Designing a minibinder for a Pseudothermotoga MarR regulator

How can a small protein grip a surface where oily side chains sit among charged and polar ones? This site, on a MarR family transcriptional regulator from Pseudothermotoga, is mostly helical and mixes phenylalanine, valine and isoleucine with lysine, arginine and threonine. A binder has to cover the nonpolar groups while replacing the hydrogen bonds that polar groups lose when water leaves.

Target sequence: MKREVEKLLREICFTVKVEGRIVLKDYAITTAQFDLLQRLYFRGPMKMVDLSQSLGIAKSTLSGIAKRLETAGYVERKRGIDKRVYMLSISEKGKKIIDSVIERRVEFIGKVLENIGEHRSRELLKLLEKLKEEMEKCRSR

Starting binder, 87 residues: GSSSAASIVKLVKNEGGDDLLKFVVGNAYLLSDYKENASEFLKKIIEKEAPDYDEESVKRQKKILSKLSDEEKKELVEYVLKNGFFD

The two are predicted to dock like this:
Amino acid sequence: MKREVEKLLREICFTVKVEGRIVLKDYAITTAQFDLLQRLYFRGPMKMVDLSQSLGIAKSTLSGIAKRLETAGYVERKRGIDKRVYMLSISEKGKKIIDSVIERRVEFIGKVLENIGEHRSRELLKLLEKLKEEMEKCRSR
Amino acid sequence: GSSSAASIVKLVKNEGGDDLLKFVVGNAYLLSDYKENASEFLKKIIEKEAPDYDEESVKRQKKILSKLSDEEKKELVEYVLKNGFFD
């Protein structure tokens, strides 16, 4: 059972990601550019060094990605409390891209839940909430 | 003969092709535009991603791709898409 659950979680997460990214066909965005935008969307403004570490990419690669996104209007540079340090922040134009991906994911899930039926969908939601809760208790801190 | 799809992914990783695998996963939404032509898909996504990466990394991904047959490219793409993320 545990091997089957692990496999299903991997497959479900991947399917949801691919379905949400379908909206990106309307944009000229690389995988690395999207990953950067998504990170800023959920975590807020970040220093370049923290972004490099968080995304697992070299500083030189990140600098090029950030410059291209800034030129396209998807990110903005802000000075932090230390004025020698720049923070990168997602713009409203950039947020709209991530919003569109999220809305596509929600729409896809909605269609799936329709096929499952309302009662079983409510049961699924409760089980997913419990799964998340138990996973948090088992994480090492 | 030809290796299993999992063996092809392992070979790609051993050649330093982690970026190529990331490109496939991240661009999976584009595959329908290339209908059954894994070779064209793989070439195009490397070119799409290239401006964000070192010339050495891009050259490495292209070299790895050139070592794969058309059948191996198809198996690689299908396996990565079926399994999603792979370590």

Every structure and binding outcome here comes from computation, and nothing has been measured. Each design mutates the binder and is compared with the baseline, the best design up to that point.

1. How does Lys22 to Val alter the way the binder recognises the target? Prediction: recognition worsens. Lys22, in the binder's second helix, only grazes target Thr31, and valine does the same, so the contacts do not explain the loss. Valine's branched side chain is generally less comfortable in a helix, which may contribute. The starting design remains the baseline.

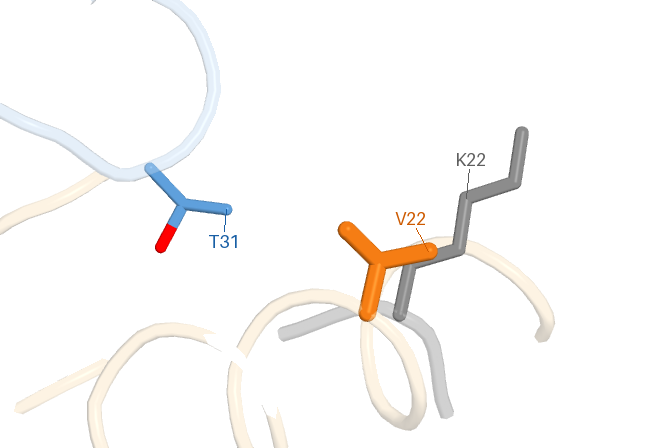
Lys22 to Val beside target Thr31, with the old side chain in gray, the new one in orange and target residues in blue. Here and below, any dashes link polar atoms that lie close in one sampled model; the text follows the consensus of the predictions, so the two can differ.

2. True or false: Gly1 to Ser, Lys22 to Tyr and Phe86 to Pro would together boost the binder's affinity for the target. Prediction: true, affinity goes up. Where lysine only brushed target Thr31, tyrosine rests against Thr31 and Ala32 and hydrogen-bonds to Asp35. A ring with a polar tip suits such a mixed patch. Binder positions 1 and 86 lie in loops and make no lasting target contact before or after. Tyr22 is therefore the likeliest cause, although it is not tested alone. All three mutations enter the baseline.

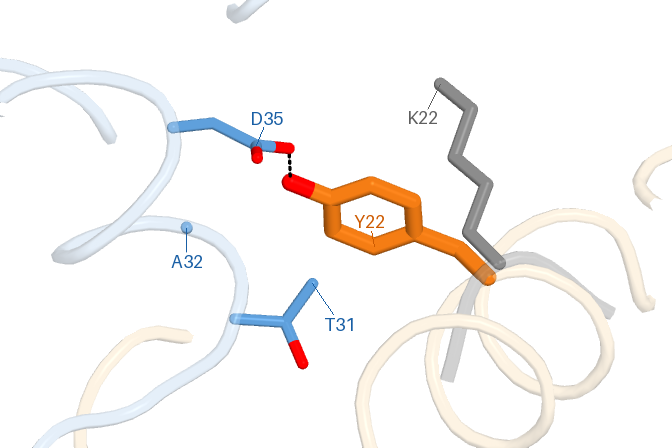
Lys22 to Tyr, shown with target Thr31, Ala32 and Asp35.

3. What happens to binding if we go with Tyr22 to Phe and Leu30 to Glu? Prediction: binding gets much weaker. Phenylalanine still lies against target Thr31, Ala32 and Asp35, but it lacks the hydroxyl that bonds to Asp35. Further along the second helix, binder Leu30 leans on target Lys25, whereas glutamate finds no lasting partner despite its complementary charge. Either loss could matter, and neither mutation is kept.

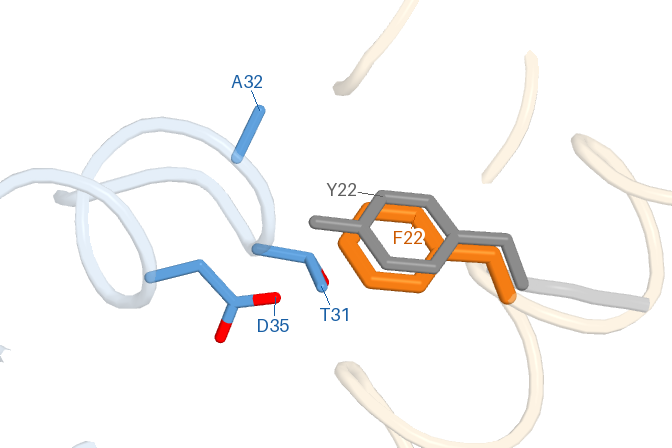
Tyr22 to Phe, shown with target Thr31, Ala32 and Asp35.

4. If Leu30 to Tyr, Asp52 to Gln and Tyr53 to Trp were made, would binding to the target suffer? Prediction: yes, binding would suffer badly. The binder can no longer be placed reliably, so only the old contacts offer clues. Asp52, in its third helix, hydrogen-bonds to target Thr30, nestles against Thr30 and Ile65, and forms a salt bridge with Arg68. Neutral glutamine cannot supply that charge. Larger rings also replace Leu30, which meets target Lys25, and the loop residue Tyr53, which skims target Ala32. The causes cannot be separated, and the baseline stands.

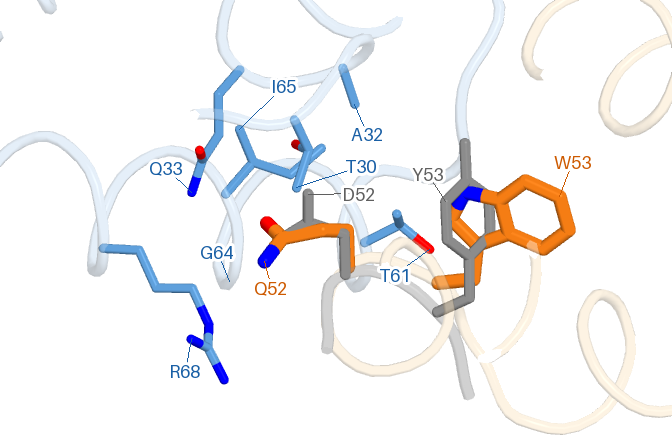
Asp52 to Gln and Tyr53 to Trp, shown with target residues including Thr30, Ala32, Ile65 and Arg68.

5. How does Asn27 to Met alter the way the binder recognises the target? Prediction: recognition worsens sharply. Asn27, in the binder's second helix, makes only slight contact with target Thr31 in this baseline, though it hydrogen-bonds to that residue in the starting design. With methionine, no dependable arrangement of the complex emerges. A short polar side chain may fit here better than a long oily one. Asn27 stays.

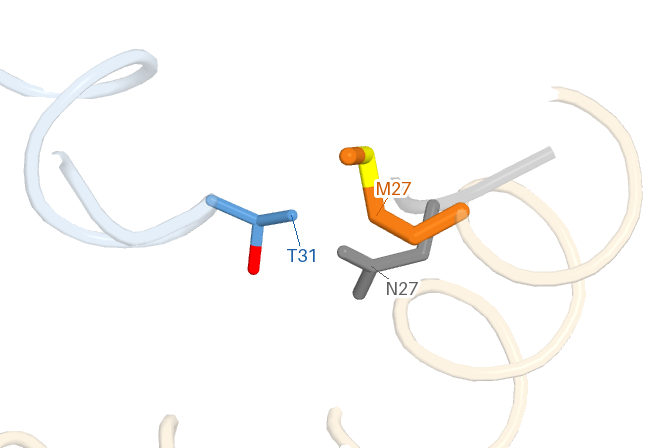
Asn27 to Met beside target Thr31.

6. True or false: Tyr22 to Met, Leu81 to Val and Lys82 to Tyr would boost the binder's affinity for the target. Prediction: false; affinity falls steeply. Methionine gives up tyrosine's contacts with target Ala32 and Asp35 and only grazes Thr31. In the binder's fifth helix, the shorter valine loosens the contact Leu81 makes with target Phe14, while position 82 stays at the fringe of target Glu11. Losing Tyr22 is a plausible cause, but the other mutations may share in it. None is kept.

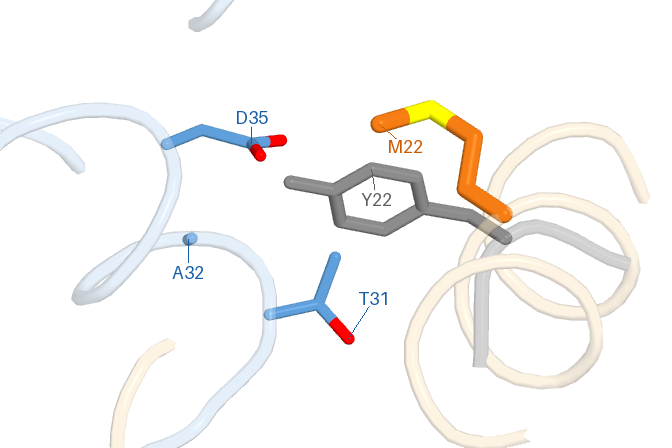
Tyr22 to Met, shown with target Thr31, Ala32 and Asp35.

7. What happens to binding if we go with Val25 to Ser? Prediction: it improves. Val25, in the binder's second helix, sits against target Phe14, and the smaller serine hardly reaches that ring. Elsewhere, the backbone of binder Asn83 gains a hydrogen bond to target Arg10. A smaller, polar residue may let the binder settle a little differently, which would explain how it can gain while giving up nonpolar contact. Ser25 joins the baseline.

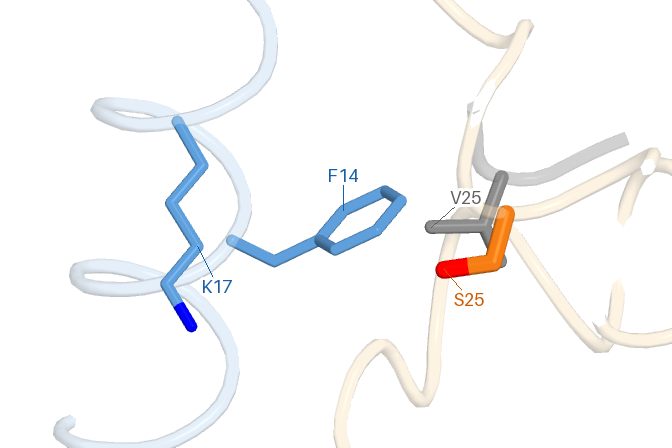
Val25 to Ser, shown with target Phe14 and Lys17.

8. If Asn27 to Pro, Glu49 to Lys and Lys82 to His were made, would binding to the target suffer? Prediction: yes, severely. The position of the binder becomes uncertain. In the baseline, Asn27 hydrogen-bonds to target Thr31. Glu49, in the binder's third helix, lies across target Thr30 and Thr31 and bonds to both the side chain and the backbone of Thr31. Proline tends to disrupt helices, and lysine cannot accept hydrogen bonds as glutamate does. Both look more suspect than the change at Lys82, which scarcely meets target Glu11. All three are dropped.

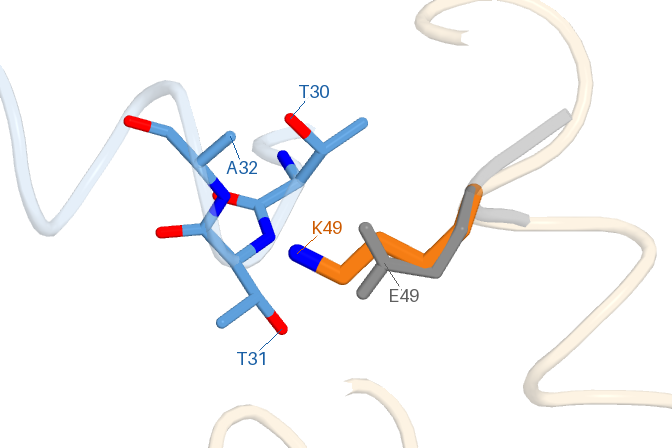
Glu49 to Lys, laid onto the earlier design's pose, with target Thr30, Thr31 and Ala32.

9. How do Phe23 to Leu, Asp33 to Tyr and Asp52 to Thr alter the way the binder recognises the target? Prediction: recognition worsens greatly. No trustworthy binding geometry remains. The mutations remove the charges behind the salt bridges from binder Asp33 to target Lys25 and from binder Asp52 to target Arg68. Phe23, in the second helix with Asp33, only brushes target Thr31. The lost charges offer a reasonable explanation, though no single mutation can be blamed. The baseline is unchanged.

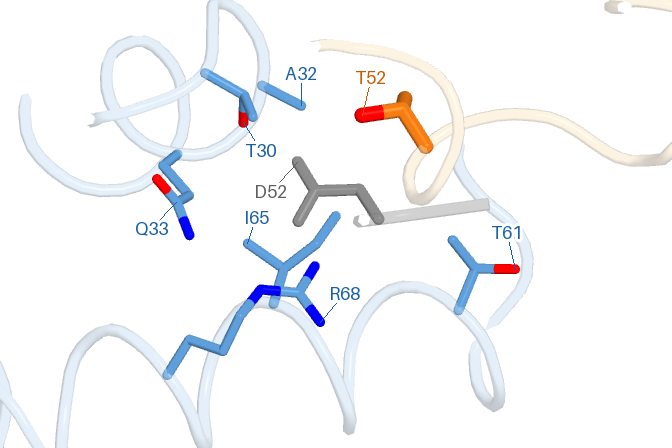
Asp52 to Thr, shown with target residues including Thr30, Ile65 and Arg68.

10. True or false: Pro51 to Val and Leu81 to Met would boost the binder's affinity for the target. Prediction: true, affinity rises. Position 51, in the binder's third helix, keeps its backbone hydrogen bond to target Arg68, and neighbouring Asp52 gains one to target Gln33. Met81 makes lighter contact with target Phe14 than leucine does. Releasing proline's constraint on the backbone may help Asp52 reach its new partner, but the credit belongs to the pair of mutations. Both are carried forward.

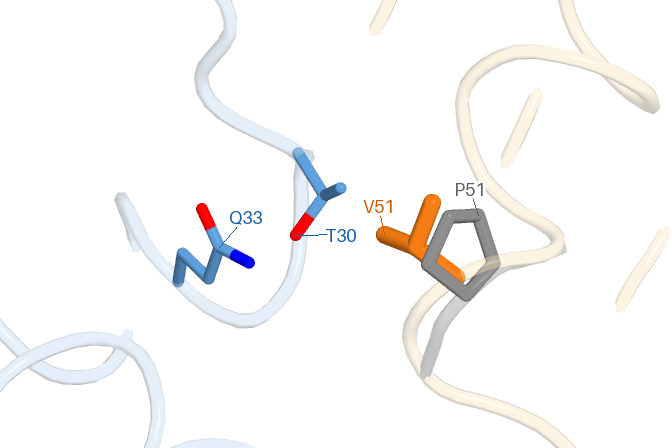
Pro51 to Val, shown with target Thr30 and Gln33.

11. What happens to binding if we go with Asn27 to Met on this baseline? Prediction: binding gets far weaker. Asn27 here hydrogen-bonds to target Thr31, a role methionine is poorly equipped to fill, and the variant has no convincing placement on the target. With design 5, this lone mutation shows that the preference holds in different backgrounds. Asn27 is retained.

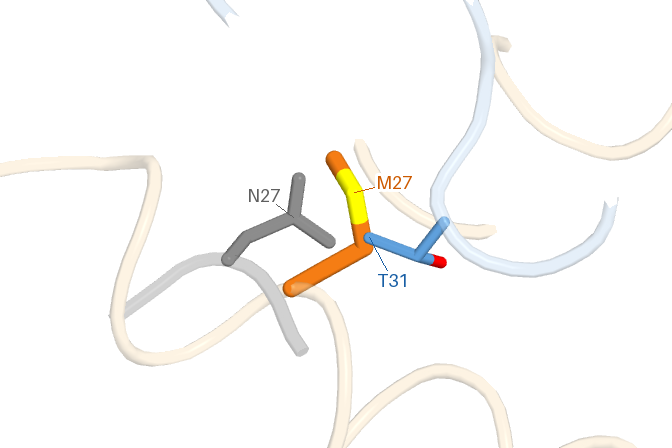
Asn27 to Met, with target Thr31 alongside.

12. If Phe85 to Asn were made, would binding to the target suffer? Prediction: no, it would hold about steady. Neither side chain makes a persistent target contact from this loop near the binder's end. The backbone hydrogen bond from binder Asn83 to target Arg10 disappears at little apparent cost, so that bond may not be the main reason for the gain in design 7. The baseline keeps Phe85.

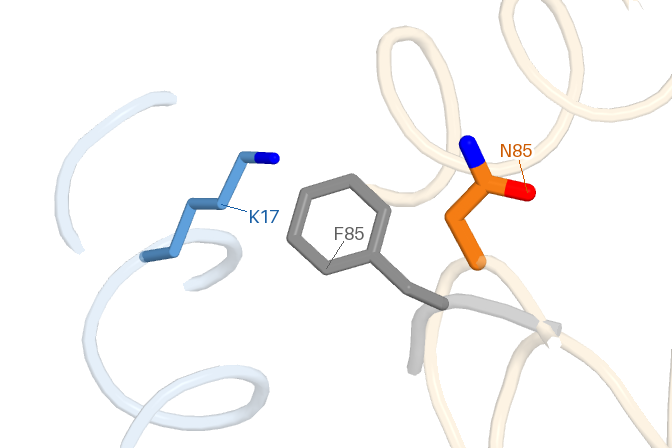
Phe85 to Asn, shown with target Lys17.

13. How do Leu30 to Ile and Glu49 to Ile alter the way the binder recognises the target? Prediction: recognition deteriorates sharply. The complex has no well-defined arrangement. Isoleucine's side chain cannot reproduce the hydrogen bonds from Glu49 to target Thr31. At binder position 30 it stays oily but branches differently from the leucine that rests on target Lys25. Losing Glu49 looks the more drastic change, although neither is isolated. Both are discarded.

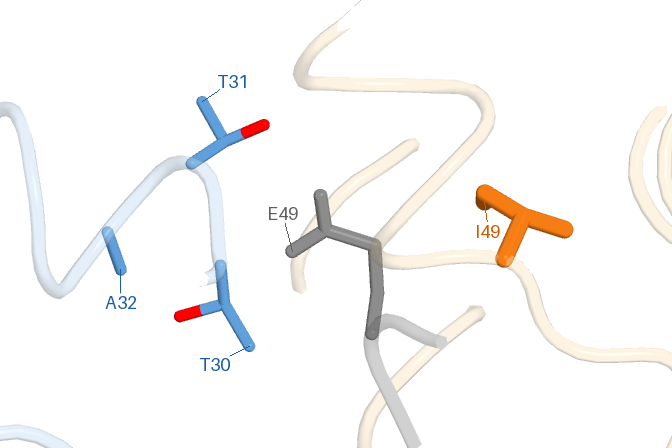
Glu49 to Ile, laid onto the earlier design's pose, with target Thr30, Thr31 and Ala32.

14. True or false: Tyr29 to Trp would boost the binder's affinity for the target. Prediction: false; affinity drops a long way. Tyr29, in the binder's second helix, fits against target Arg21, Ile22, Leu24 and Lys25. Tryptophan keeps those neighbours and also reaches Val18, but binder Leu30 loses its hold on Lys25. The larger ring may displace the helix, so touching more of the target need not mean a better fit. Tyr29 stays.

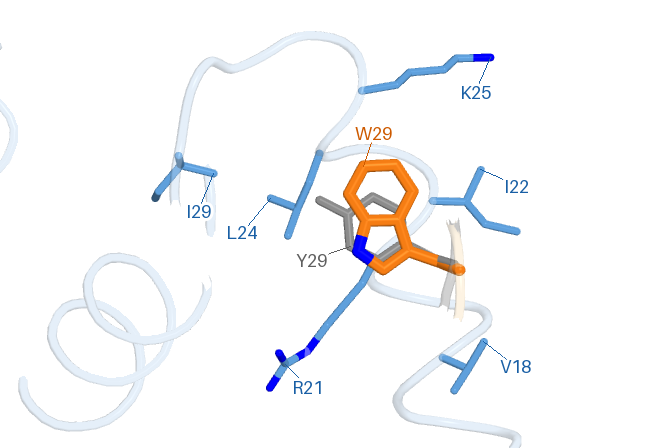
Tyr29 to Trp among target Val18, Arg21, Ile22, Leu24, Lys25 and Ile29.

15. What happens to binding if we go with Ala5 to Gly, Ser7 to Glu and Asn27 to Met? Prediction: binding weakens greatly. Positions 5 and 7, in the binder's first helix, have no stable target contact before or after. Met27 trades the hydrogen bond to target Thr31 for contact with Thr30. Binder Ala28 also leaves target Val18, and binder Lys48 loses its hydrogen bond to the backbone of target Ile29. This suggests that methionine shifts the surrounding interface, in keeping with its effect alone. Nothing is carried forward.

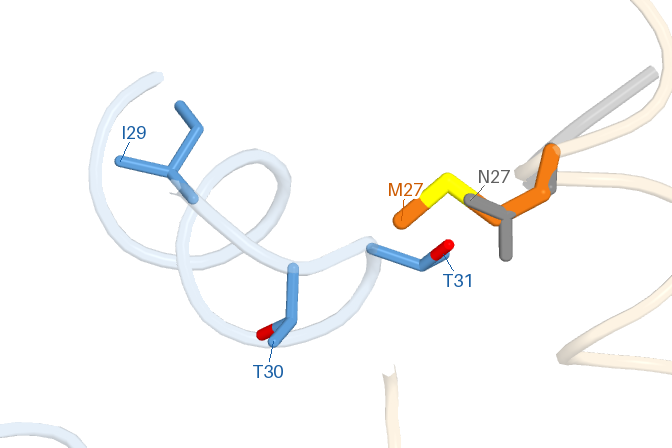
Asn27 to Met, shown with target Ile29, Thr30 and Thr31.

16. If Asn27 to Met and Leu65 to Ser were made, would binding to the target suffer? Prediction: yes, heavily. Methionine replaces the asparagine that bonds to target Thr31, and the binder's placement is again unresolved. Leu65, in the binder's fourth helix, does not regularly touch the target. Serine there might weaken the fold, but Met27 alone is enough to account for the result. The baseline stands.

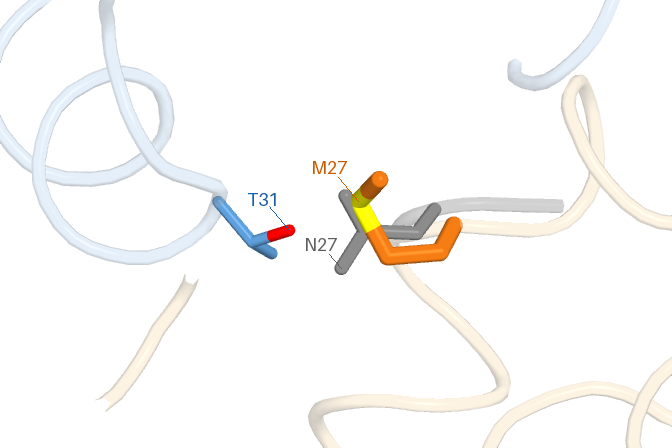
Asn27 to Met next to target Thr31.

17. How does Lys35 to Gly alter the way the binder recognises the target? Prediction: recognition is essentially unchanged. This binder loop position has no sustained contact with the target as either residue, which probably explains its tolerance. With no clear gain, Lys35 is kept.

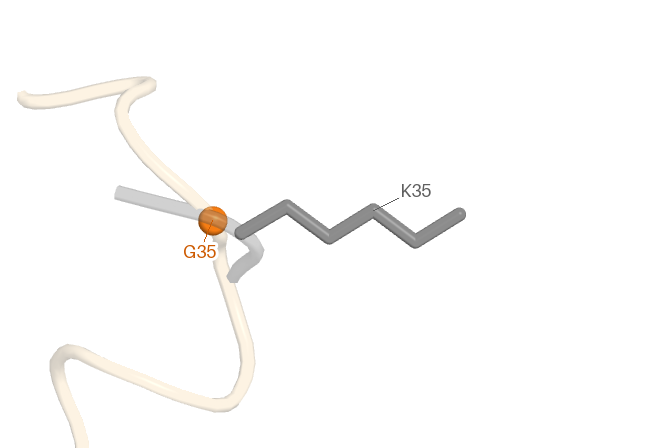
Lys35 to Gly, with no target residue close enough to be drawn.

The best design overall is design 10. It carries Gly1 to Ser, Lys22 to Tyr, Val25 to Ser, Pro51 to Val, Leu81 to Met and Phe86 to Pro. It is predicted to bind far better than the starting design, and its interface is modelled with confidence.

Final binder: SSSSAASIVKLVKNEGGDDLLYFVSGNAYLLSDYKENASEFLKKIIEKEAVDYDEESVKRQKKILSKLSDEEKKELVEYVMKNGFPD

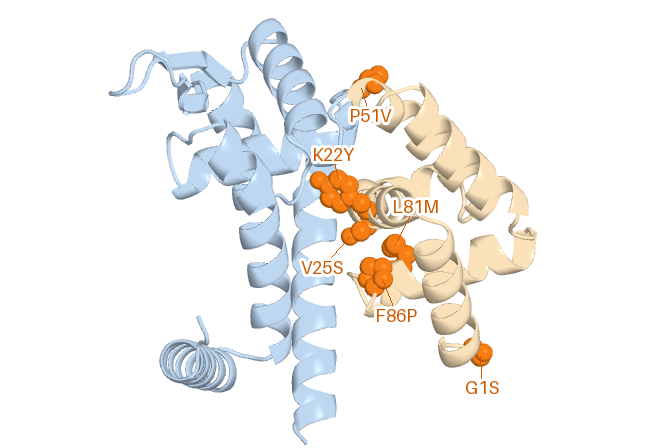
The whole final complex, with the target in pale blue, the binder in pale orange and side chains that differ from the start as orange spheres.

What does this target want from a binder? The predictions favor an interface carried by the binder's second and third helices, with polar partners gathered around target Thr30 and Thr31. Binder Asn27 and Glu49 hydrogen-bond to Thr31, and Lys48 to the backbone of target Ile29. Binder Asp52 bonds to Thr30 and Gln33 and pairs with Arg68, while binder Asp33 pairs with target Lys25. Tyr22 offers a ring for Thr31 and Ala32 and a hydroxyl for Asp35. Support for Tyr22 and the acidic residues comes from their contacts and from combined mutations, so their individual worth is less certain.

On the oilier patch, the predictions favor modest size. Binder Ala28 meets target Phe14 and Val18, Tyr29 covers Arg21, Ile22, Leu24 and Lys25, and Leu30 rests on Lys25. Position 25 does better with a small polar residue, and in the final model Ser25 hydrogen-bonds to target Lys17. The clearest things to avoid are methionine at 27, tryptophan at 29 and valine at 22. Combinations that remove Tyr22, Leu30, Asp33, Glu49 or Asp52 are also strongly disfavored, whereas the mutations tried at loop positions 35 and 85 make little predicted difference.